# Changing an antibody against a bacterial Kazal-like domain-containing protein

Target, a bacterial Kazal-like domain-containing protein: MKRILLISVLFIAFISCEKNNNCVSTPSIQSGNCIDSTLINDSIFCIAVYNPVCGCDGVTYSNSCHADKAGVTSYVARECCD

Starting antibody Fv, numbered sequentially along each chain: VH: EVQLVESGGGLVQPGGSLRLSCAASGFTYSRYNIHWVRQAPGKGLEWIGEINLGYGGKNVHEKFKDRFTISVDKAKNSAYLQMNSLRAEDTAVYYCTREVGSSDIPSGLDVWGQGTLVTVSS VL: DIQLTQSPSSLSASVGDRVTITCRASESVKFRDDDYLQWYQQKPGKAPKLLIYAASSLESGVPSRFSGSGSGTDFTLTISSLQPEDFATYYCQQGYYGGTFGQGTKLEIK

This is the structural model for those sequences.
């Protein structure tokens, strides 16, 4: 398994990240800006459930509703890592 | 110790504006929400809105959204309530209060300021 | 908007009595296994004090004679044996969709 050394290096990095198993790396975007100003919608009223997402802006939002409301174009489940 | 201190209340004429401040101390503000709640003399508690001190996500009750704005200044660890087009029925004690914003379980408003009186009188 | 209706609006009771106050929400305040319903005590001239969060969890420093129960839309605050310091106004509050309060229940000495 020639990829074991690469996987082992990545696996050690993932093990270090898994010490913070409630967090994720900031997701990337394909093109454009992370915040799309045409998607910002201050009229949205979000429920208070804490179900965090990590936005492409490196910000942890309390839930996806708040990320959507802020115009965030890409986010993944869980908190951003410090 | 954990504290919230409201300021900026006072006497204002109908149609006027007023900005209330909520200075927070003694806690890591980025994991908390600040709520604004008012109480007219002899009346019950009325929820106005909330804001997350970290990313500034907010909700304002539909009753107030066209006249009241909530904001945060992270550098000053403070939240604000901007009130415009004030009416006599806005006369109340205004509280700011804290909620844990990063909890897997529901939380309550655990710390309250002393309140600041706003009187709208012609 | 989620409206909360408390019952009764006021009551008179004696020291040592058991008291129950109810709160009914116009829509469920439950998400998964958790109810977003709180109870507060307020004395004249003072800010409210949190008693119960998540329907039934007792806030630190609150006497064990206070308890909360219920789920979804129907909730109850119970004071098992009234003390002189318990005469106050009590509010329920939902934290699921905004943070609206019930109209309050004034508990007076009989």
């Amino acid at each position: 398994m020639k990829r074991i050394l690469l996987i082992s290096v990545l696996f050690i990095a993932f093990i270090s990240c898994e010490k913070n198993n409630n967090c994720v790396s900031t997701p990337s975007i394909q093109s454009g800006n992370c915040i799309d100003s045409t998607l910002i919608n201050d009229s949205i009223f979000c429920i208070a459930v804490y179900n965090p997402v990590c936005g492409c802006d490196g910000v942890t939002y309390s839930n996806s509703c708040h990320a959507d409301k802020a115009g965030v174009t890409s986010y993944v489940a869980r908190e951003c890592c410090d | 110790e954990v504290q919230l201190v409201e300021s900026g209340g006072g006497l204002v004429q109908p149609g006027g504006s007023l900005r209330l401040s909520c200075a927070a101390s003694g806690f890591t503000y980025s994991r908390y929400n600040i709520h604004w709640v008012r109480q007219a003399p002899g009346k019950g508690l009325e929820w106005i809105g909330e804001i997350n001190l970290g990313y500034g996500g907010k909700n304002v009750h539909e009753k107030f959204k066209d006249r009241f704005t909530i904001s945060v200044d992270k550098a000053k660890n403070s939240a604000y309530l901007q009130m415009n087009s004030l009416r006599a029925e806005d006369t109340a004690v205004y509280y700011c209060t804290r909620e844990v914003g990063s909890s897997d379980i529901p939380s309550g408003l655990d710390v309250w300021g002393q309140g600041t009186l706003v009187t709208v009188s012609s | 908007d989620i409206q909360l209706t408390q019952s009764p609006s006021s009551l008179s009771a004696s020291v040592g009595d058991r008291v129950t106050i109810t709160c009914r929400a116009s829509e469920s305040v439950k998400f998964r296994d958790d109810d977003y319903l709180q109870w507060y005590q307020q004395k004249p001239g003072k800010a409210p004090k949190l008693l119960i969060y998540a329907a039934s969890s007792l806030e630190s420093g609150v006497p064990s004679r206070f308890s909360g129960s219920g789920s979804g839309t129907d909730f109850t605050l119970t004071i098992s044996s009234l003390q002189p310091e318990d005469f106050a106004t009590y509010y329920c509050q939902q934290g699921y969709y905004g943070g609206t309060f019930g109209q309050g229940t004034k508990l007076e000495i009989k």

All structures and binding effects described here are computer predictions, not laboratory measurements.

## 1. Heavy N33 and light F31

Q: Heavy N33 has no stable target contact, and light F31 rests against target V49. What do heavy N33→D and light F31→Y do together?

A: They give a better predicted binder, which becomes the running best. Heavy D33 still makes no stable contact, while light Y31 keeps V49 and hydrogen-bonds to target N51. The added hydroxyl may help, but neither change is tested alone.

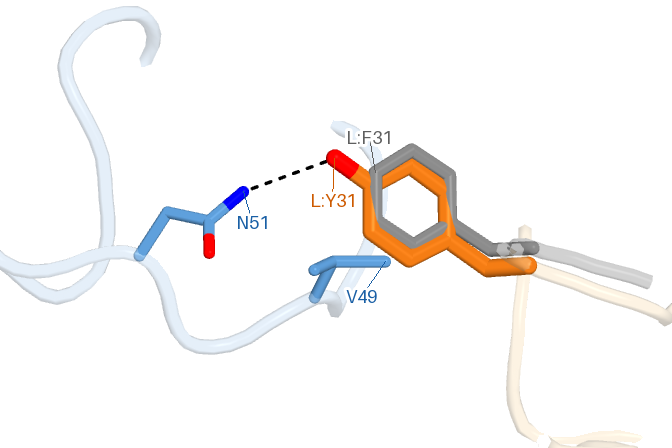
Light F31→Y beside target V49 and N51, with the old side chain gray, the new one orange and target residues blue. Only one of the repeated predictions is pictured each time, with dashes for its possible hydrogen bonds; the text counts only contacts that most of the models share.

## 2. Heavy G101

Q: Heavy G101, in CDR-H3, only grazes target Y50 and S62. How does G101→L fare?

A: This candidate is a better predicted binder and takes over as the running best. Leucine lies against Y50, probably supplying nonpolar surface that glycine lacks. The gain comes although heavy S102 loses its packing with Y50, and light Y96 with target I47.

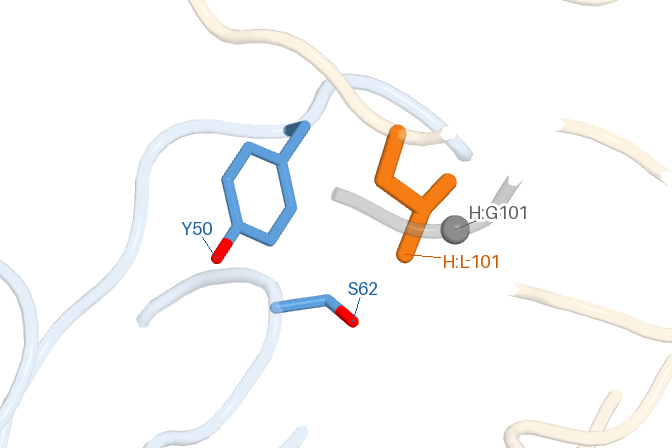
Heavy G101→L with target Y50 and S62.

## 3. Heavy N52 and light G98

Q: Heavy N52 brushes target S62, and light G98 brushes target F45 and A48. What follows from heavy N52→W with light G98→S?

A: The result is a much poorer predicted binder, so both changes are dropped. Heavy W52 reaches target Y50, light S98 meets F45, and light Y96 regains target I47. However, heavy Y55 loses target V59, Y61 and its hydrogen bond to the S62 backbone, perhaps displaced by the bulky tryptophan.

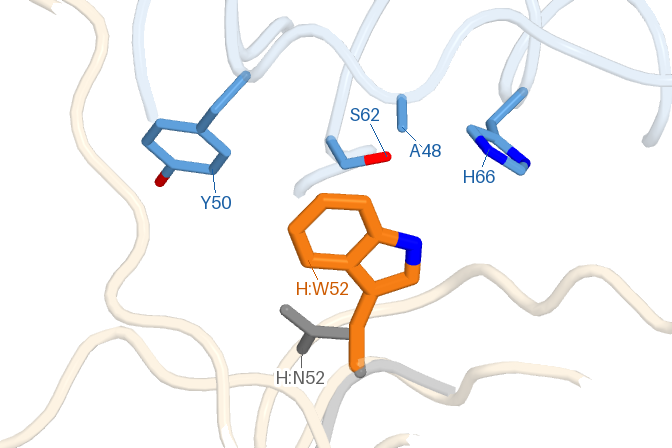
Heavy N52→W with target A48, Y50, S62 and H66, the old binder overlaid on the new pose.

## 4. Light Y31

Q: Light Y31, in CDR-L1, sits against target V49. What happens with Y31→K?

A: Lysine makes a much poorer predicted binder and is discarded. The complex cannot be modelled reliably, so its contacts are unknown. A flexible, charged side chain plausibly covers valine less well than an aromatic ring.

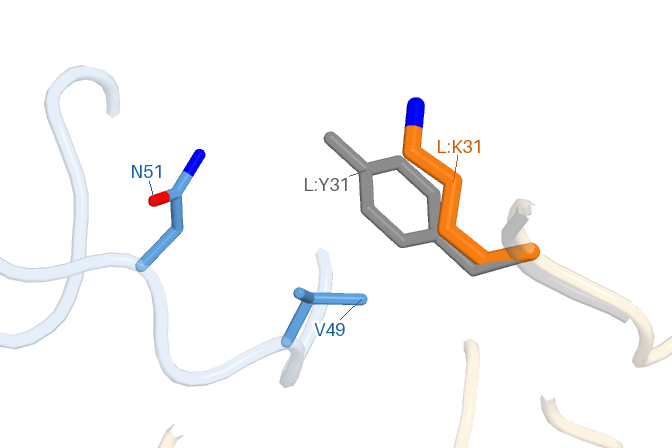
Light Y31→K with target V49 and N51, the variant overlaid on the earlier pose.

## 5. Heavy Y55 and L101

Q: Heavy Y55 touches target V59, Y61, S62 and H66, hydrogen-bonding to the side chain and backbone of S62. Heavy L101 touches target Y50. How do Y55→F and L101→E compare with the running best?

A: They yield a much poorer predicted binder and are not kept. Heavy F55 loses V59 and the hydrogen bonds, while heavy E101 keeps Y50 and bonds to S62. The missing hydroxyl, the new charge or both could be responsible.

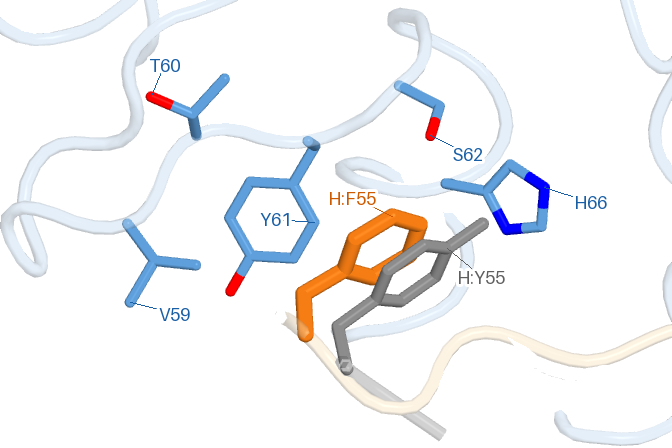
Heavy Y55→F with target V59, T60, Y61, S62 and H66.

## 6. Light G98

Q: Light G98, in CDR-L3, has only glancing contact with target F45 and A48. What does G98→M do?

A: The candidate is a much poorer predicted binder, so glycine stays. Methionine meets F45, and light Y31 and Y96 gain target I47. These added contacts do not explain the decline; the loop may need glycine's small size or backbone freedom.

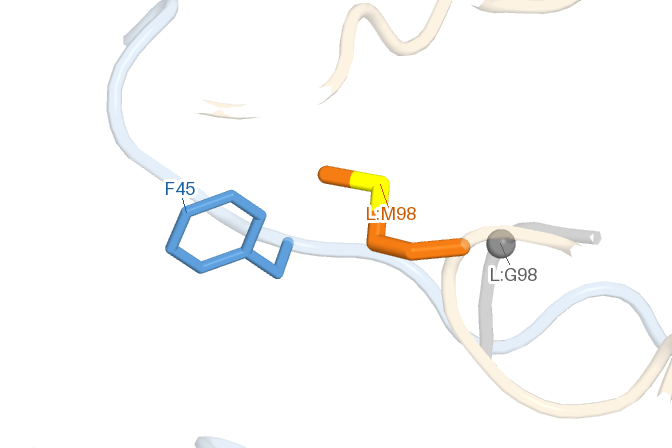
Light G98→M with target F45, the old binder overlaid on the new pose.

## 7. Heavy L101

Q: Heavy L101 leans on target Y50. What is the effect of L101→V?

A: Valine gives a poorer predicted binder, and leucine remains. Y50 is still contacted, and light Y96 picks up target I47, so no lost contact accounts for this. Leucine's longer reach may fit the ring more closely.

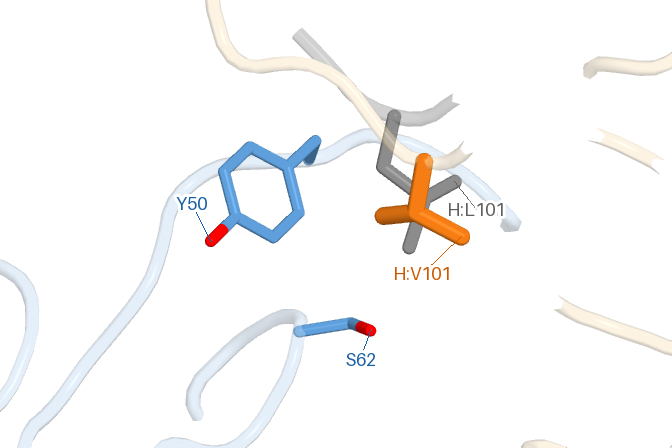
Heavy L101→V with target Y50 and S62.

## 8. Heavy Y55 and light R32

Q: Heavy Y55 spans target V59, Y61, S62 and H66, while light R32 skims target N51. What comes of heavy Y55→E with light R32→V?

A: A poorer predicted binder results and is set aside. Heavy E55 keeps Y61 and the hydrogen bonds to S62, and heavy N52 also bonds to S62. Light V32 has no stable contact. The lost packing with V59, S62 and H66 suggests that hydrogen bonds cannot replace the ring, though the light change may contribute.

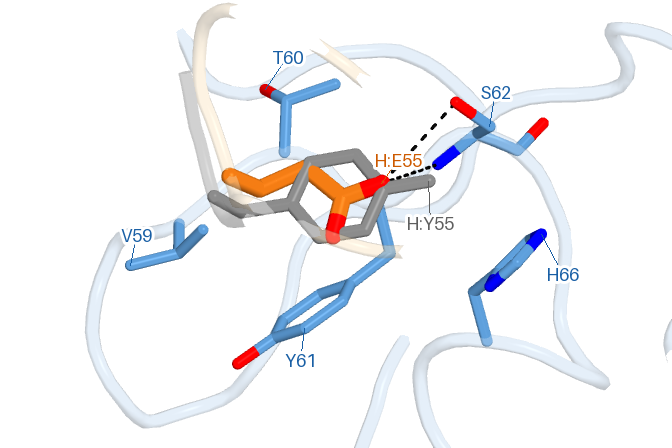
Heavy Y55→E with target V59, T60, Y61, S62 and H66.

## 9. Light Y36 and G95

Q: Light Y36 rests on target V49, and light G95 just reaches target A48. How do Y36→D and G95→L perform?

A: This is a much poorer predicted binder, leaving the running best unchanged. Light D36 loses V49 and light L95 still only grazes A48, although light Y96 gains target I47 and light Y97 gains target C46. Short, charged aspartate probably suits V49 badly, and leucine may strain its loop.

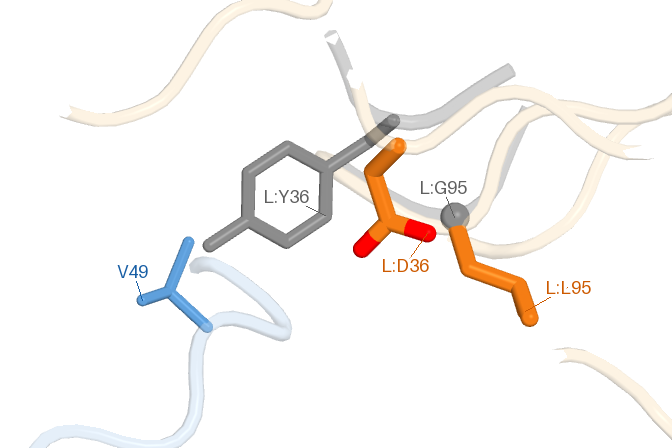
Light Y36→D and G95→L with target V49.

## 10. Light Y96 and Y97

Q: Light Y96 touches target V49 and forms a backbone-to-backbone hydrogen bond with target A48. Light Y97 covers target F45 and I47. What do Y96→F and Y97→V produce?

A: They produce a poorer predicted binder, so both tyrosines stay. Light F96 preserves the old contacts and adds I47, while light V97 retains only F45. The smaller side chain at 97 is a plausible cause, though it is not isolated.

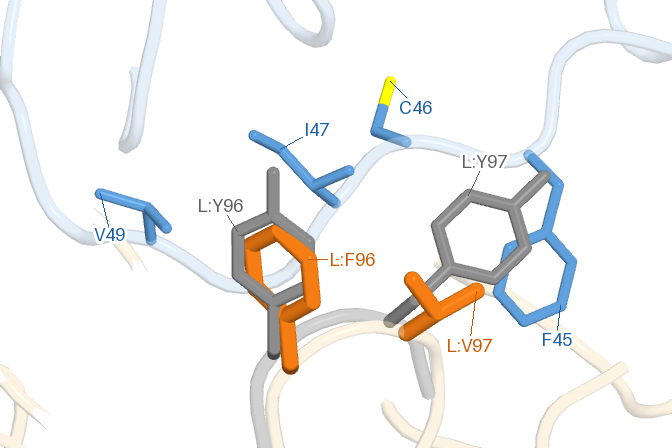
Light Y96→F and Y97→V with target F45, C46, I47 and V49.

## 11. Heavy R31

Q: Heavy R31, in CDR-H1, forms a salt bridge with target E79. Where does R31→N leave the design?

A: It is a comparable predicted binder, and the running best keeps arginine. Asparagine gives up E79 but lies against target Y50 and hydrogen-bonds to it. Either this compensates or the salt bridge contributes little.

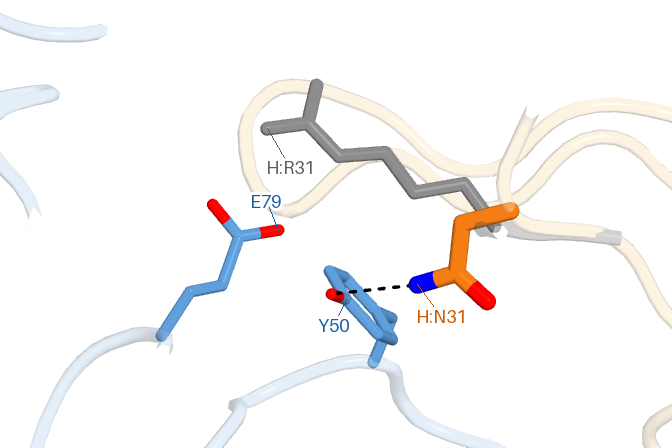
Heavy R31→N with target Y50 and E79, the old binder overlaid on the new pose.

## 12. Heavy Y55 and light Y36

Q: Heavy Y55 bonds to target S62 amid target V59, Y61 and H66, and light Y36 touches target V49. What about heavy Y55→R with light Y36→H?

A: The pair makes a much poorer predicted binder and is rejected. Light H36 keeps V49, but heavy R55 merely brushes target V59 and T60. Losing the heavy tyrosine's packing and hydrogen bonds is the likelier cause.

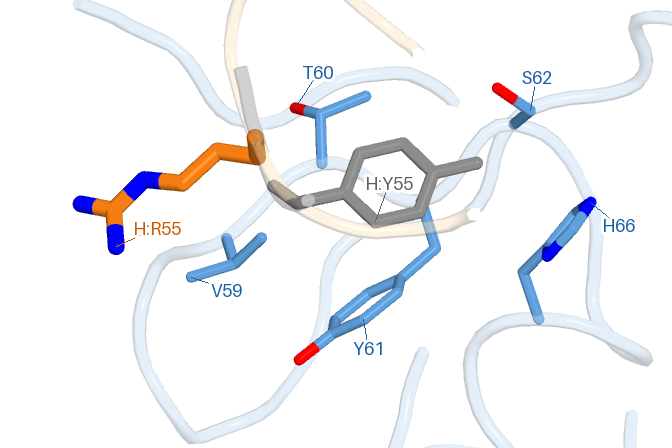
Heavy Y55→R with target V59, T60, Y61, S62 and H66.

## 13. Heavy R31 and light Y97

Q: Heavy R31 pairs with target E79, and light Y97 lies over target F45 and I47. How do heavy R31→E and light Y97→L fare?

A: The outcome is a poorer predicted binder, and neither change is retained. Light L97 keeps both neighbours, while heavy E31 has no stable contact. Glutamate may repel E79, or leucine may fit less well than a ring.

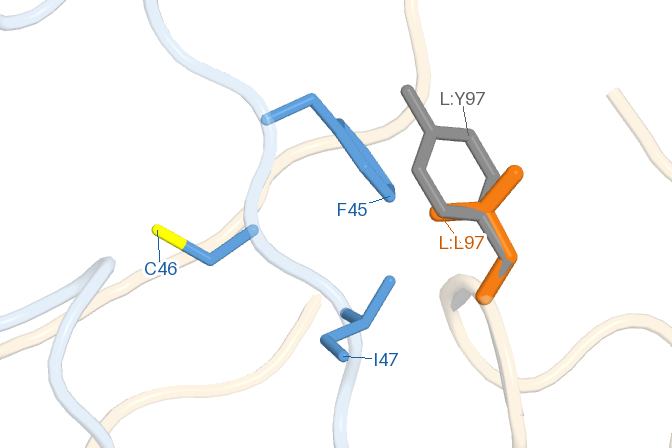
Light Y97→L with target F45, C46 and I47.

## 14. Heavy Y55 and light Y31

Q: Heavy Y55 engages target V59, Y61, S62 and H66, and light Y31 engages target V49. What happens with heavy Y55→E and light Y31→M?

A: This candidate, a much poorer predicted binder, is dropped. Heavy E55 holds only Y61 and a hydrogen bond to the S62 side chain, while light M31 keeps V49. The decline exceeds that of candidate 8, hinting that the ring at light 31 also matters.

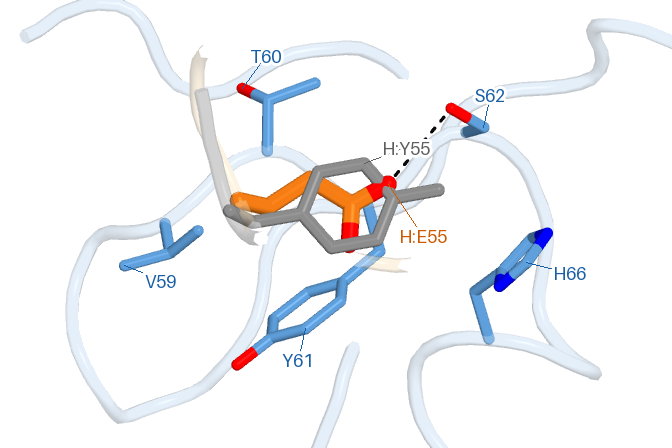
Heavy Y55→E with target V59, T60, Y61, S62 and H66.

## 15. Heavy N52 and N59

Q: Heavy N52 grazes target S62. Heavy N59 touches target F45 and C46 and hydrogen-bonds to the C46 backbone. What do N52→V and N59→M do?

A: They make a much poorer predicted binder and are discarded. Heavy V52 still grazes S62, and heavy M59 keeps only F45. The antibody shifts, with light Y96 gaining target I47 and heavy Y55 losing its hydrogen bonds to S62. The asparagines may help hold CDR-H2 in position.

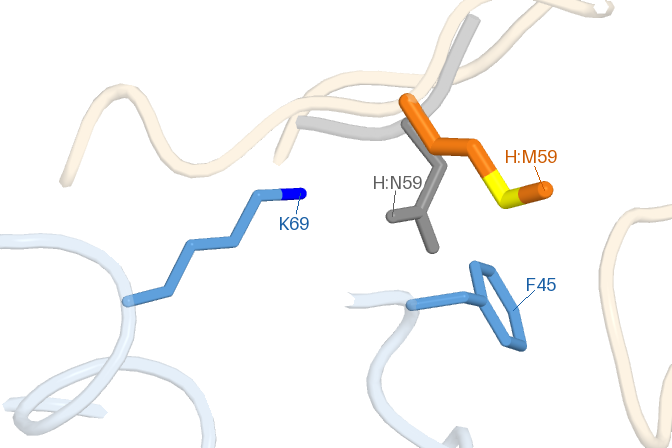
Heavy N59→M with target F45 and K69, the old binder overlaid on the new pose.

## 16. Heavy N59 and S102

Q: Heavy N59 lies against target F45 and C46, bonding to the latter's backbone, and heavy S102 skims target Y50. What follows from N59→F with S102→L?

A: The running best stands, as this is a poorer predicted binder. Heavy F59 meets target S43, I44 and F45, and heavy L102 forms a backbone-to-backbone hydrogen bond with Y50. The pose moves, bringing heavy L101 to target A48 and light Y31 and Y36 to target I47. Heavy W47 loses F45, and heavy Y55 loses target V59 and the target S62 backbone bond. These losses, along with the C46 bond, may outweigh the gains.

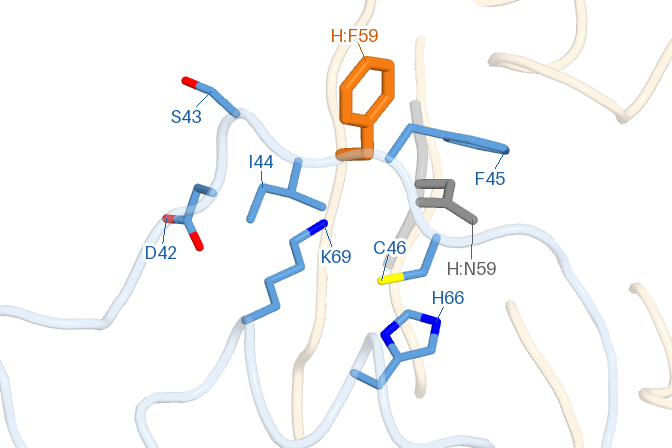
Heavy N59→F with target D42, S43, I44, F45, C46, H66 and K69.

## What the predictions favor

The overall best is candidate 2, carrying heavy N33→D, heavy G101→L and light F31→Y. It is a much better predicted binder than the start, with a confidently modelled interface.

Its sequence: VH: EVQLVESGGGLVQPGGSLRLSCAASGFTYSRYDIHWVRQAPGKGLEWIGEINLGYGGKNVHEKFKDRFTISVDKAKNSAYLQMNSLRAEDTAVYYCTREVLSSDIPSGLDVWGQGTLVTVSS VL: DIQLTQSPSSLSASVGDRVTITCRASESVKYRDDDYLQWYQQKPGKAPKLLIYAASSLESGVPSRFSGSGSGTDFTLTISSLQPEDFATYYCQQGYYGGTFGQGTKLEIK

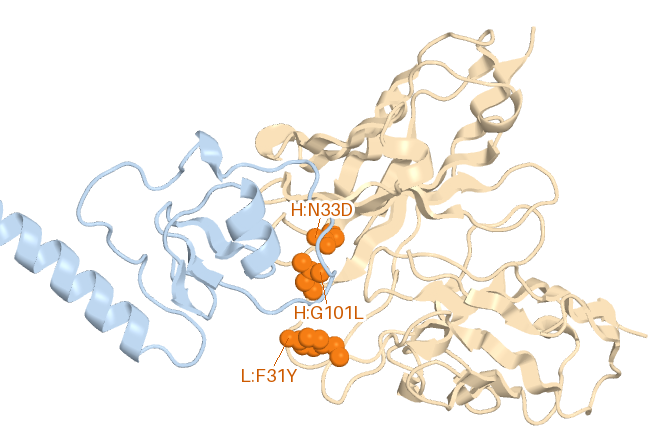
The final complex, with the target pale blue, the binder pale orange and side chains that differ from the start as orange spheres.

The predictions favor aromatic cover for the target's nonpolar loop: heavy W47 and light Y97 at F45, light Y97 at I47, and light Y31, Y36 and Y96 at V49. The hydrogen bond from light Y31 to target N51 is absent from the final model, so the ring is the steadier feature. Target Y50 prefers leucine at heavy 101 over glycine or valine.

Polar anchors complete the fit. Heavy Y55 offers a ring to target V59, Y61 and H66 and a hydroxyl to target S62, while the amide of heavy N59 suits the target C46 backbone. Every candidate replacing either is a poorer predicted binder, though each carries another change too. Backbone hydrogen bonds link light Y96 to target A48 and heavy K58 to target K69. The salt bridge between heavy R31 and target E79 appears replaceable.

The predictions argue against charged residues facing target V49, enlarging light G98, and gaining new contacts at the expense of the heavy Y55 and N59 anchors.